Interviewer: A phenylalanine sits on a strand of our target, an Amphi-Trp domain-containing protein from Deinococcus, and a 72-residue minibinder is modelled against it.

The target sequence: MREFNAVVAHFGGAALTGRLQALEGGRGLMRIALDPVGGDAALQEGAEGVLEMHDGARFRVSVQEKLADAGEWRVKLIGRA

The starting binder: SEFDRMEFLARQHMLKTILYYELGDMKEAGKDARKLLSIYREVKERGGEVSEAFERKFSSIQGMIEEVLASN

Folding the sequences together gives this model.
Amino acid sequence: MREFNAVVAHFGGAALTGRLQALEGGRGLMRIALDPVGGDAALQEGAEGVLEMHDGARFRVSVQEKLADAGEWRVKLIGRA
Amino acid sequence: SEFDRMEFLARQHMLKTILYYELGDMKEAGKDARKLLSIYREVKERGGEVSEAFERKFSSIQGMIEEVLASN
């Protein structure tokens, strides 16, 4: 179960492992939890990157908000990668 | 179990259906929607079941699936 929501978030040339935690309503909003290990924090509001799904599908996203919980971010789907 | 694995794959296709739909890519959404439906049918045909959480989400997006499939 846990592995189906595994993602790799590619920002600023860094690859950060994590999990997709929820789709938040419509309009491509997602909450993700990124593991802090091994990542340079290129994430900031407005940063664009690529979310890679477990099966290799890639989606372009932008960071919308840092959430209160550690390592959690809201991102918005902006295109296919 | 085998049904757990099938649910895992169906969840992936359901997620991609939603994401492609949000992008307006009805062709790609349709590909994933058909795979989602095929897996769900096979689970039921074999007497299996998916989790309650899956059933709720699947139910909530039936209109999206219908729209996607009607769009080819």
């Amino acid at each position: 179960m846990r592995e189906f929501n595994a993602v790799v978030a590619h920002f600023g040339g860094a690859a950060l492992t994590g999990r997709l935690q929820a789709l938040e309503g419509g309009r491509g909003l997602m909450r993700i939890a990124l593991d802090p290990v091994g990542g340079d924090a290129a994430l900031q509001e407005g940063a664009e990157g690529v979310l890679e799904m477990h099966d290799g599908a890639r989606f372009r996203v932008s960071v919308q908000e840092k959430l209160a919980d550690a390592g959690e971010w809201r991102v918005k789907l902006i295109g296919r990668a | 179990s085998e049904f757990d694995r099938m649910e895992f794959l169906a969840r992936q296709h359901m997620l991609k259906t939603i994401l492609y739909y949000e992008l307006g890519d009805m062709k790609e959404a349709g590909k994933d929607a058909r795979k989602l439906l095929s897996i769900y049918r096979e689970v039921k045909e074999r007497g299996g079941e998916v989790s309650e959480a899956f059933e709720r989400k699947f139910s909530s997006i039936q209109g999206m699936i219908e729209e996607v499939l009607a769009s080819n």

How do they meet?

Designer: The binder's first helix lies across that residue, target Phe59, and the leucines and methionines of nearby strands, with loops bordering the site. However plausible they seem, all the structures and binding effects here are computed, not measured.

Interviewer: The first trial combines K16Y and Y20M. What do they replace?

Designer: Binder Lys16 forms a salt bridge with target Asp55, and binder Tyr20 rests against target Phe59 and Arg80. The pair ranks worse than the start. Neither new side chain is placed reliably, but losing the charge pair or the aromatic packing could explain it.

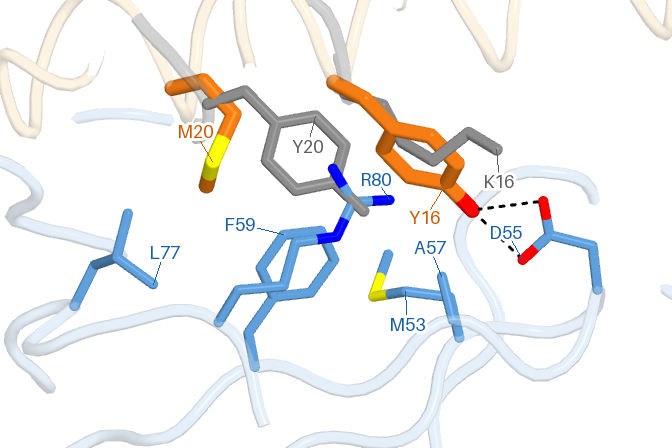
K16Y and Y20M near target Asp55, Phe59 and Arg80, with old side chains gray, new ones orange and target residues blue. These views use one predicted model apiece and draw its polar contacts as dashes; the discussion ignores those that don't recur across predictions.

Interviewer: What about L15M with L19Y?

Designer: Binder Leu15 touches target Leu20, Leu23 and Met53, while binder Leu19 meets target Met30, Phe59 and Leu77. This is a predicted loss. The new geometry is uncertain; tyrosine may be too large or polar for that greasy patch, though either mutation could be responsible.

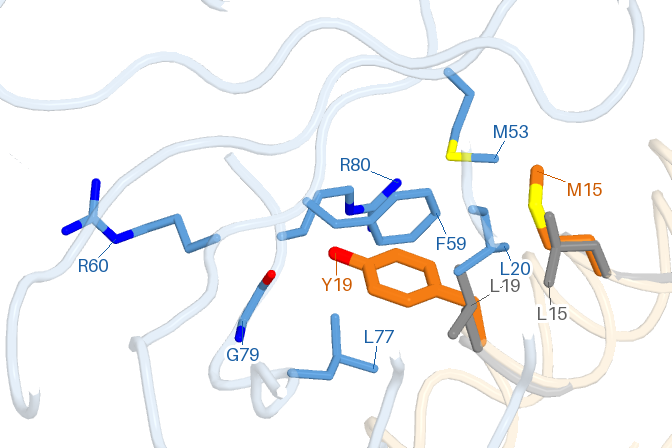
L15M and L19Y, overlaid on the earlier pose, near target Leu20, Met53, Phe59 and Leu77.

Interviewer: And K16Y with L23Q?

Designer: Lys16 pairs with target Asp55, and the binder's own Leu23 lies against target Phe59, Leu77, Gly79 and Arg80. The variant is predicted to bind far worse. No dependable arrangement emerges, but it removes both a salt bridge and a nonpolar side chain that probably suits those strands.

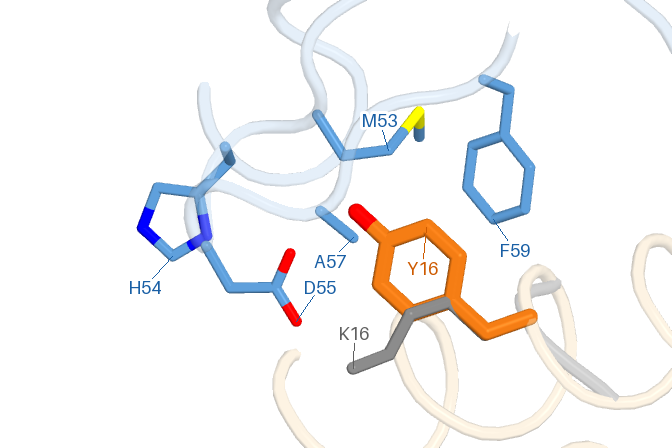
K16Y, overlaid on the earlier pose, near target Met53, Asp55 and Phe59.

Interviewer: What does F58L do?

Designer: Binder Phe58, in the third helix, has no consistent contact with the target. The ranking is about unchanged, so the start remains the current lead. Leucine makes no lasting contact either, although binder Glu22 loses its packing against target Gly26 and Gly28.

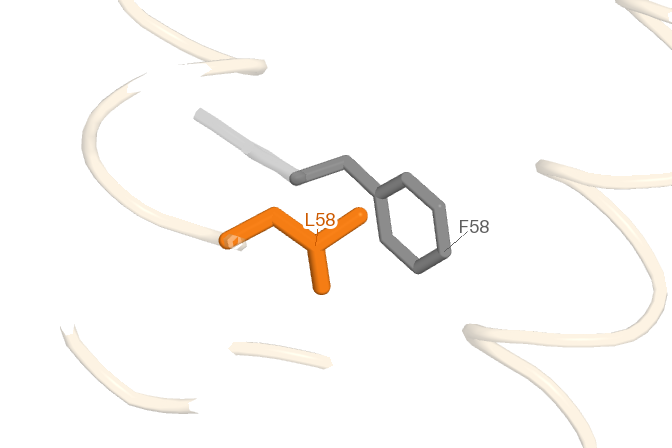
F58L, with no target residue close enough to draw.

Interviewer: How about Q12F?

Designer: Binder Gln12, in the first helix, leans on target His54. The calculation is essentially neutral, and the mutation is not kept. The ring reaches target Phe4, Met53, His54 and Asp55, but binder Phe8 and Arg11 give up contacts, so the changes may cancel.

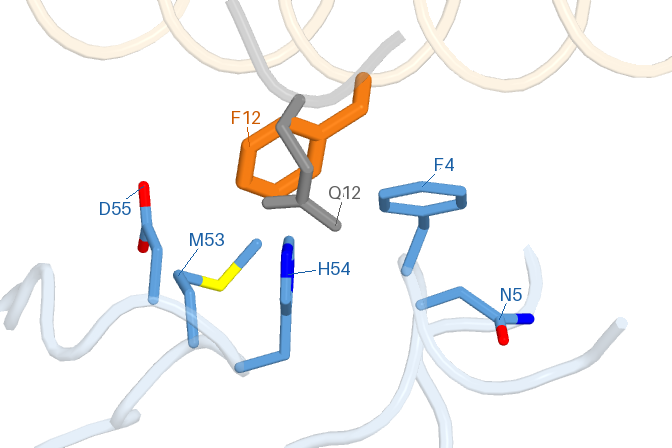
Q12F beside target Phe4, Met53, His54 and Asp55.

Interviewer: And Q12M?

Designer: It replaces the same glutamine against target His54, for a large predicted gain, and becomes the current lead. Methionine still touches His54, and binder Lys16 picks up target Ala57, while some other contacts disappear. A flexible nonpolar chain may fit better here, but the contacts hardly explain the size of the gain.

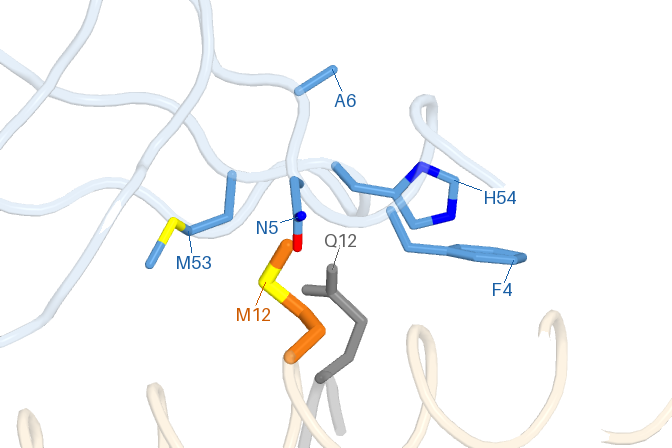
Q12M beside target Phe4, Asn5, Met53 and His54.

Interviewer: What happens to F58L with Met12 in place?

Designer: Binder Phe58 still sits outside the interface. This time the mutation is expected to hurt. Leucine also stays clear of the target, and binder Leu15 regains target Met53, so the contacts offer no explanation. Packing within the binder might be involved.

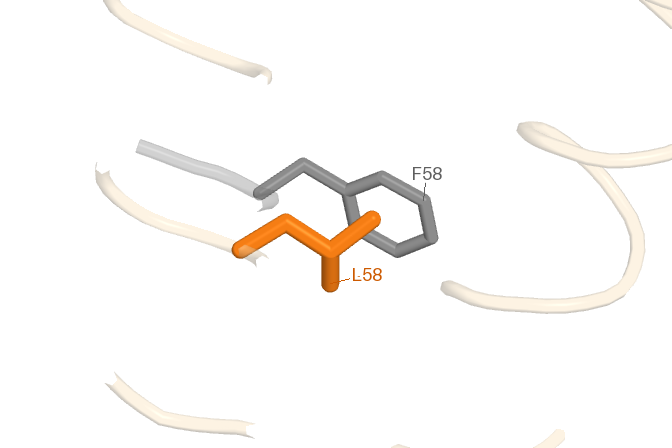
F58L in the binder, with no target residue within drawing range.

Interviewer: How does M12Y fare?

Designer: Binder Met12 touches target His54, and this replacement ranks far worse. Tyrosine contacts target Phe4 and His54 and hydrogen-bonds to Asp55, but binder Lys16 stops packing against Asp55 and Ala57. The rigid ring may crowd the lysine, costing more than the hydrogen bond returns.

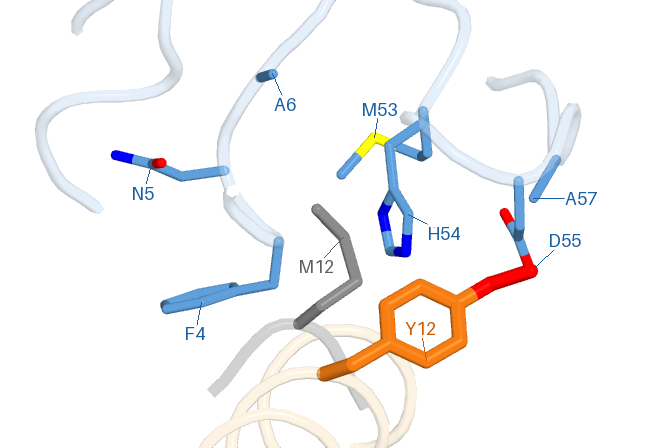
M12Y near target Phe4, His54, Asp55 and Ala57.

Interviewer: And F8M together with M12R?

Designer: In the current lead, Phe8 lies against target Phe4 and Asn5, and Met12 against His54. The pair is strongly disfavored by the calculation. Binder Met8 reaches target Met1 and Phe4, while Arg12 meets target Phe4, Asn5 and His54. The lost aromatic ring or the added charge could be the cost.

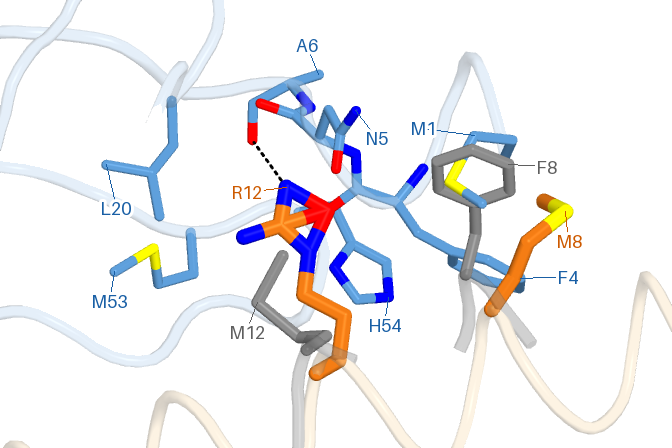
F8M and M12R near target Met1, Phe4, Asn5 and His54.

Interviewer: What about R11K with L19H?

Designer: Binder Arg11 only grazes target Asn5, whereas Leu19 sits among target Met30, Phe59 and Leu77. The result is a large predicted loss, without a trustworthy pose. I suspect the polar histidine on that hydrophobic surface, though this trial cannot separate the mutations.

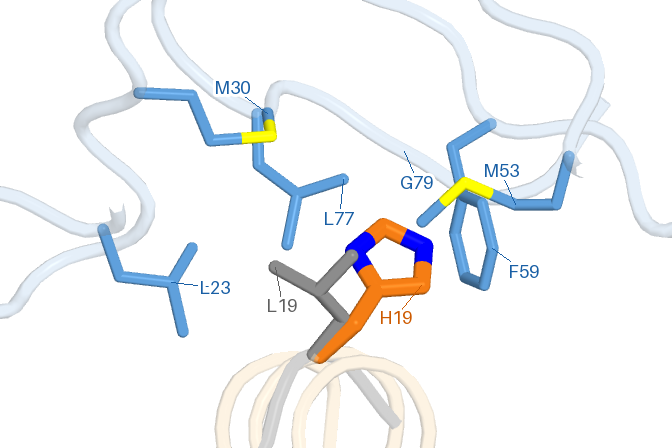
L19H, overlaid on the earlier pose, near target Met30, Phe59 and Leu77.

Interviewer: How do M12F and E22Y do together?

Designer: Binder Met12 contacts target His54, and binder Glu22 touches target Arg27 and hydrogen-bonds to its backbone. The variant is predicted to bind worse. Phe12 spreads over target Phe4, Met53, His54 and Asp55, while Tyr22 meets Arg27 without the hydrogen bond. Binder Lys16 again loses packing against Asp55 and Ala57, suggesting that a ring at position 12 disturbs it in this background.

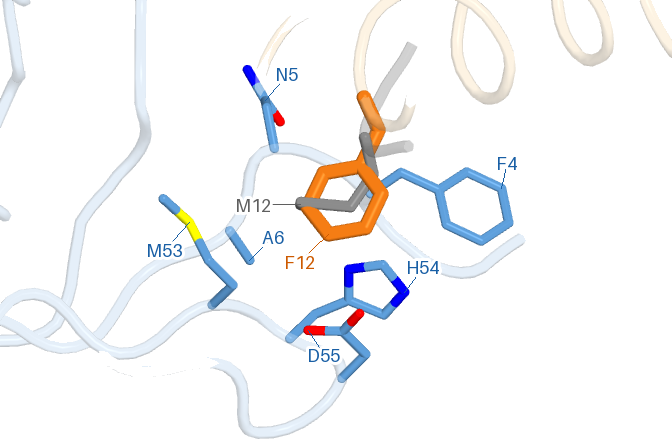
M12F near target Phe4, Met53, His54 and Asp55.

Interviewer: And E22K with L23Y?

Designer: Binder Glu22 holds the backbone of target Arg27, and binder Leu23 covers target Phe59, Leu77, Gly79 and Arg80. This is expected to hurt greatly. The placement is unresolved, but lysine might be repelled by Arg27, and tyrosine might overfill the leucine's space.

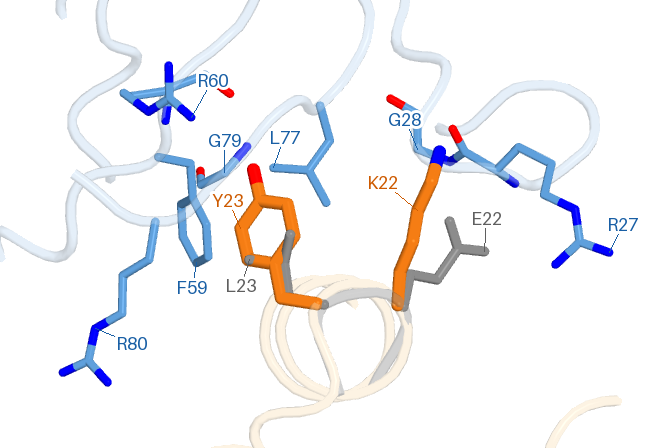
E22K and L23Y, overlaid on the earlier pose, near target Arg27, Phe59, Leu77 and Arg80.

Interviewer: What about L15E with E22I?

Designer: Binder Leu15 touches target Leu20 and Leu23, and Glu22 has its hydrogen bond to target Arg27. The pair ranks better and joins Met12 in the current lead. Glu15 keeps only target Leu23, while Ile22 lies against target Gly26, Arg27 and Leu77. Binder Met12 loses target His54, and Lys16 loses packing against Asp55 and Ala57. Extending the hydrophobic contact to Leu77 may outweigh those losses, but neither mutation is tested alone.

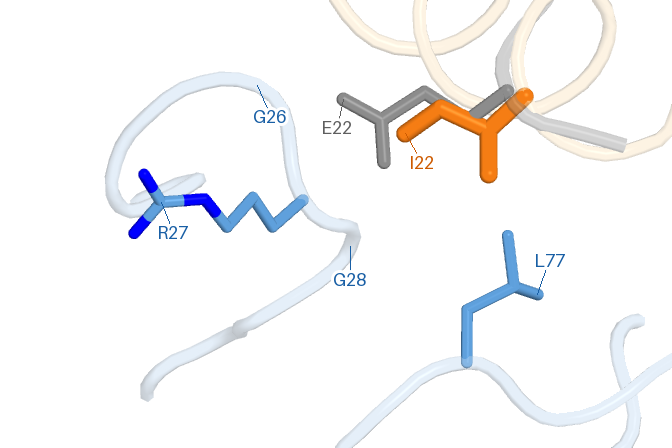
E22I beside target Gly26, Arg27, Gly28 and Leu77.

Interviewer: How does R11H with Y20L compare?

Designer: Binder Arg11 now just brushes target Gln21, and Tyr20 rests on target Phe59. The combination ranks far worse. Its structure is too uncertain to read, though the loss of ring-to-ring packing is a plausible cause and would also fit the earlier Y20M pair.

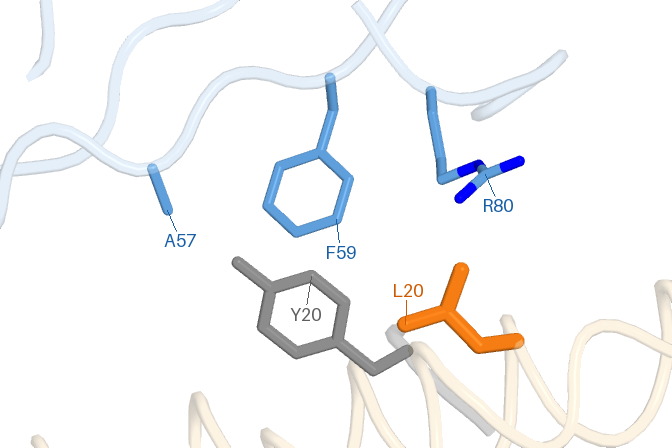
Y20L near target Ala57, Phe59 and Arg80.

Interviewer: And E15I?

Designer: Binder Glu15 touches target Leu23. The mutation is favored by the calculation and is carried into the current lead. Isoleucine keeps that contact and recovers target Leu20, probably because a branched hydrocarbon suits these leucines better than a carboxylate, which prefers water.

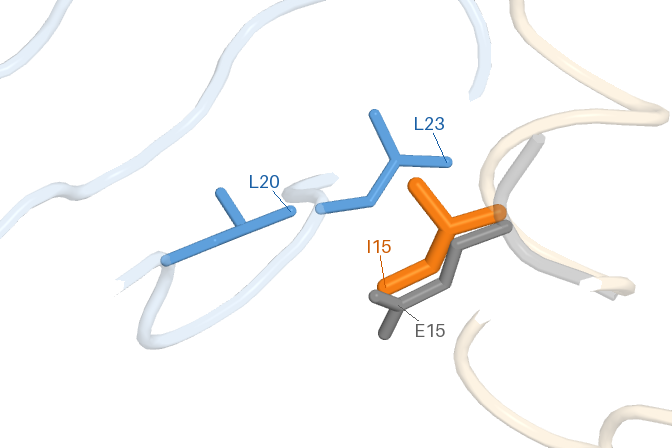
E15I beside target Leu20 and Leu23.

Interviewer: What about L9E with I15L?

Designer: Binder Leu9 leans on target Phe4, and Ile15 on target Leu20 and Leu23. This is a predicted loss. The binder shifts: Glu9 hydrogen-bonds to target His54, and Leu15 meets target Asn5, Leu20 and Met53. Binder Arg5 and Phe8 both leave Phe4, which may be the cost, whichever mutation drives the movement.

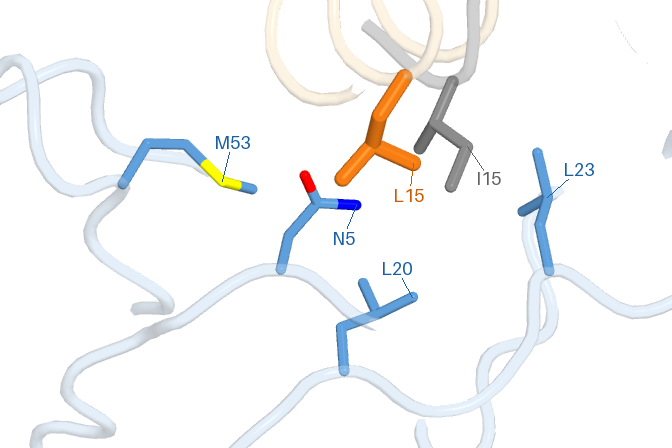
I15L near target Asn5, Leu20, Leu23 and Met53.

Interviewer: Which design comes out best overall?

Designer: The one carrying Q12M, L15I and E22I relative to the start. It is predicted to bind far better than the starting binder, and its interface is modelled with confidence.

Its sequence: SEFDRMEFLARMHMIKTILYYILGDMKEAGKDARKLLSIYREVKERGGEVSEAFERKFSSIQGMIEEVLASN

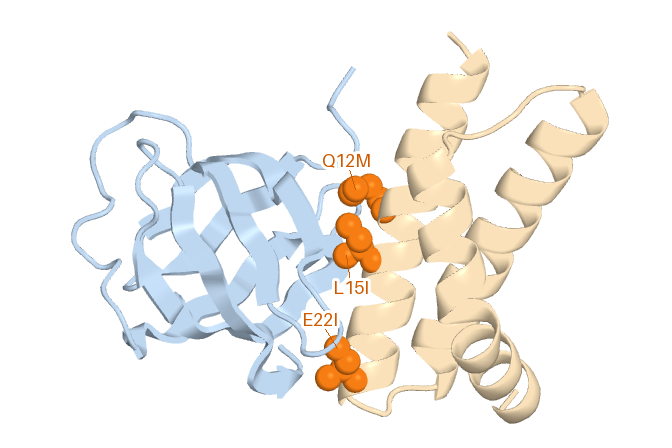
The final complex, with the target pale blue, the binder pale orange and side chains that differ from the start as orange spheres.

Interviewer: So what does this target want from a binder?

Designer: The predictions favor a helix with a mostly nonpolar face. Binder Leu19 and Leu23 cover target Phe59 and Leu77, with the ring of Tyr20 also on Phe59. Binder Ile15 and Ile18 meet target Leu23, and Ile22 spans target Arg27 and Leu77. At the other end, binder Arg5, Phe8, Leu9 and Met12 gather around target Phe4. Binder Lys16 supplies a positive charge for target Asp55.

The clearest preferences are flexible methionine over glutamine or tyrosine at position 12, and isoleucine over glutamate at 15. The calculations disfavor variants with polar or larger residues at 19 and 23, or without Lys16 or Tyr20, although that evidence comes from paired mutations. They also caution against trading nonpolar fit for a hydrogen bond: the variants that add one at position 9 or 12 rank worse.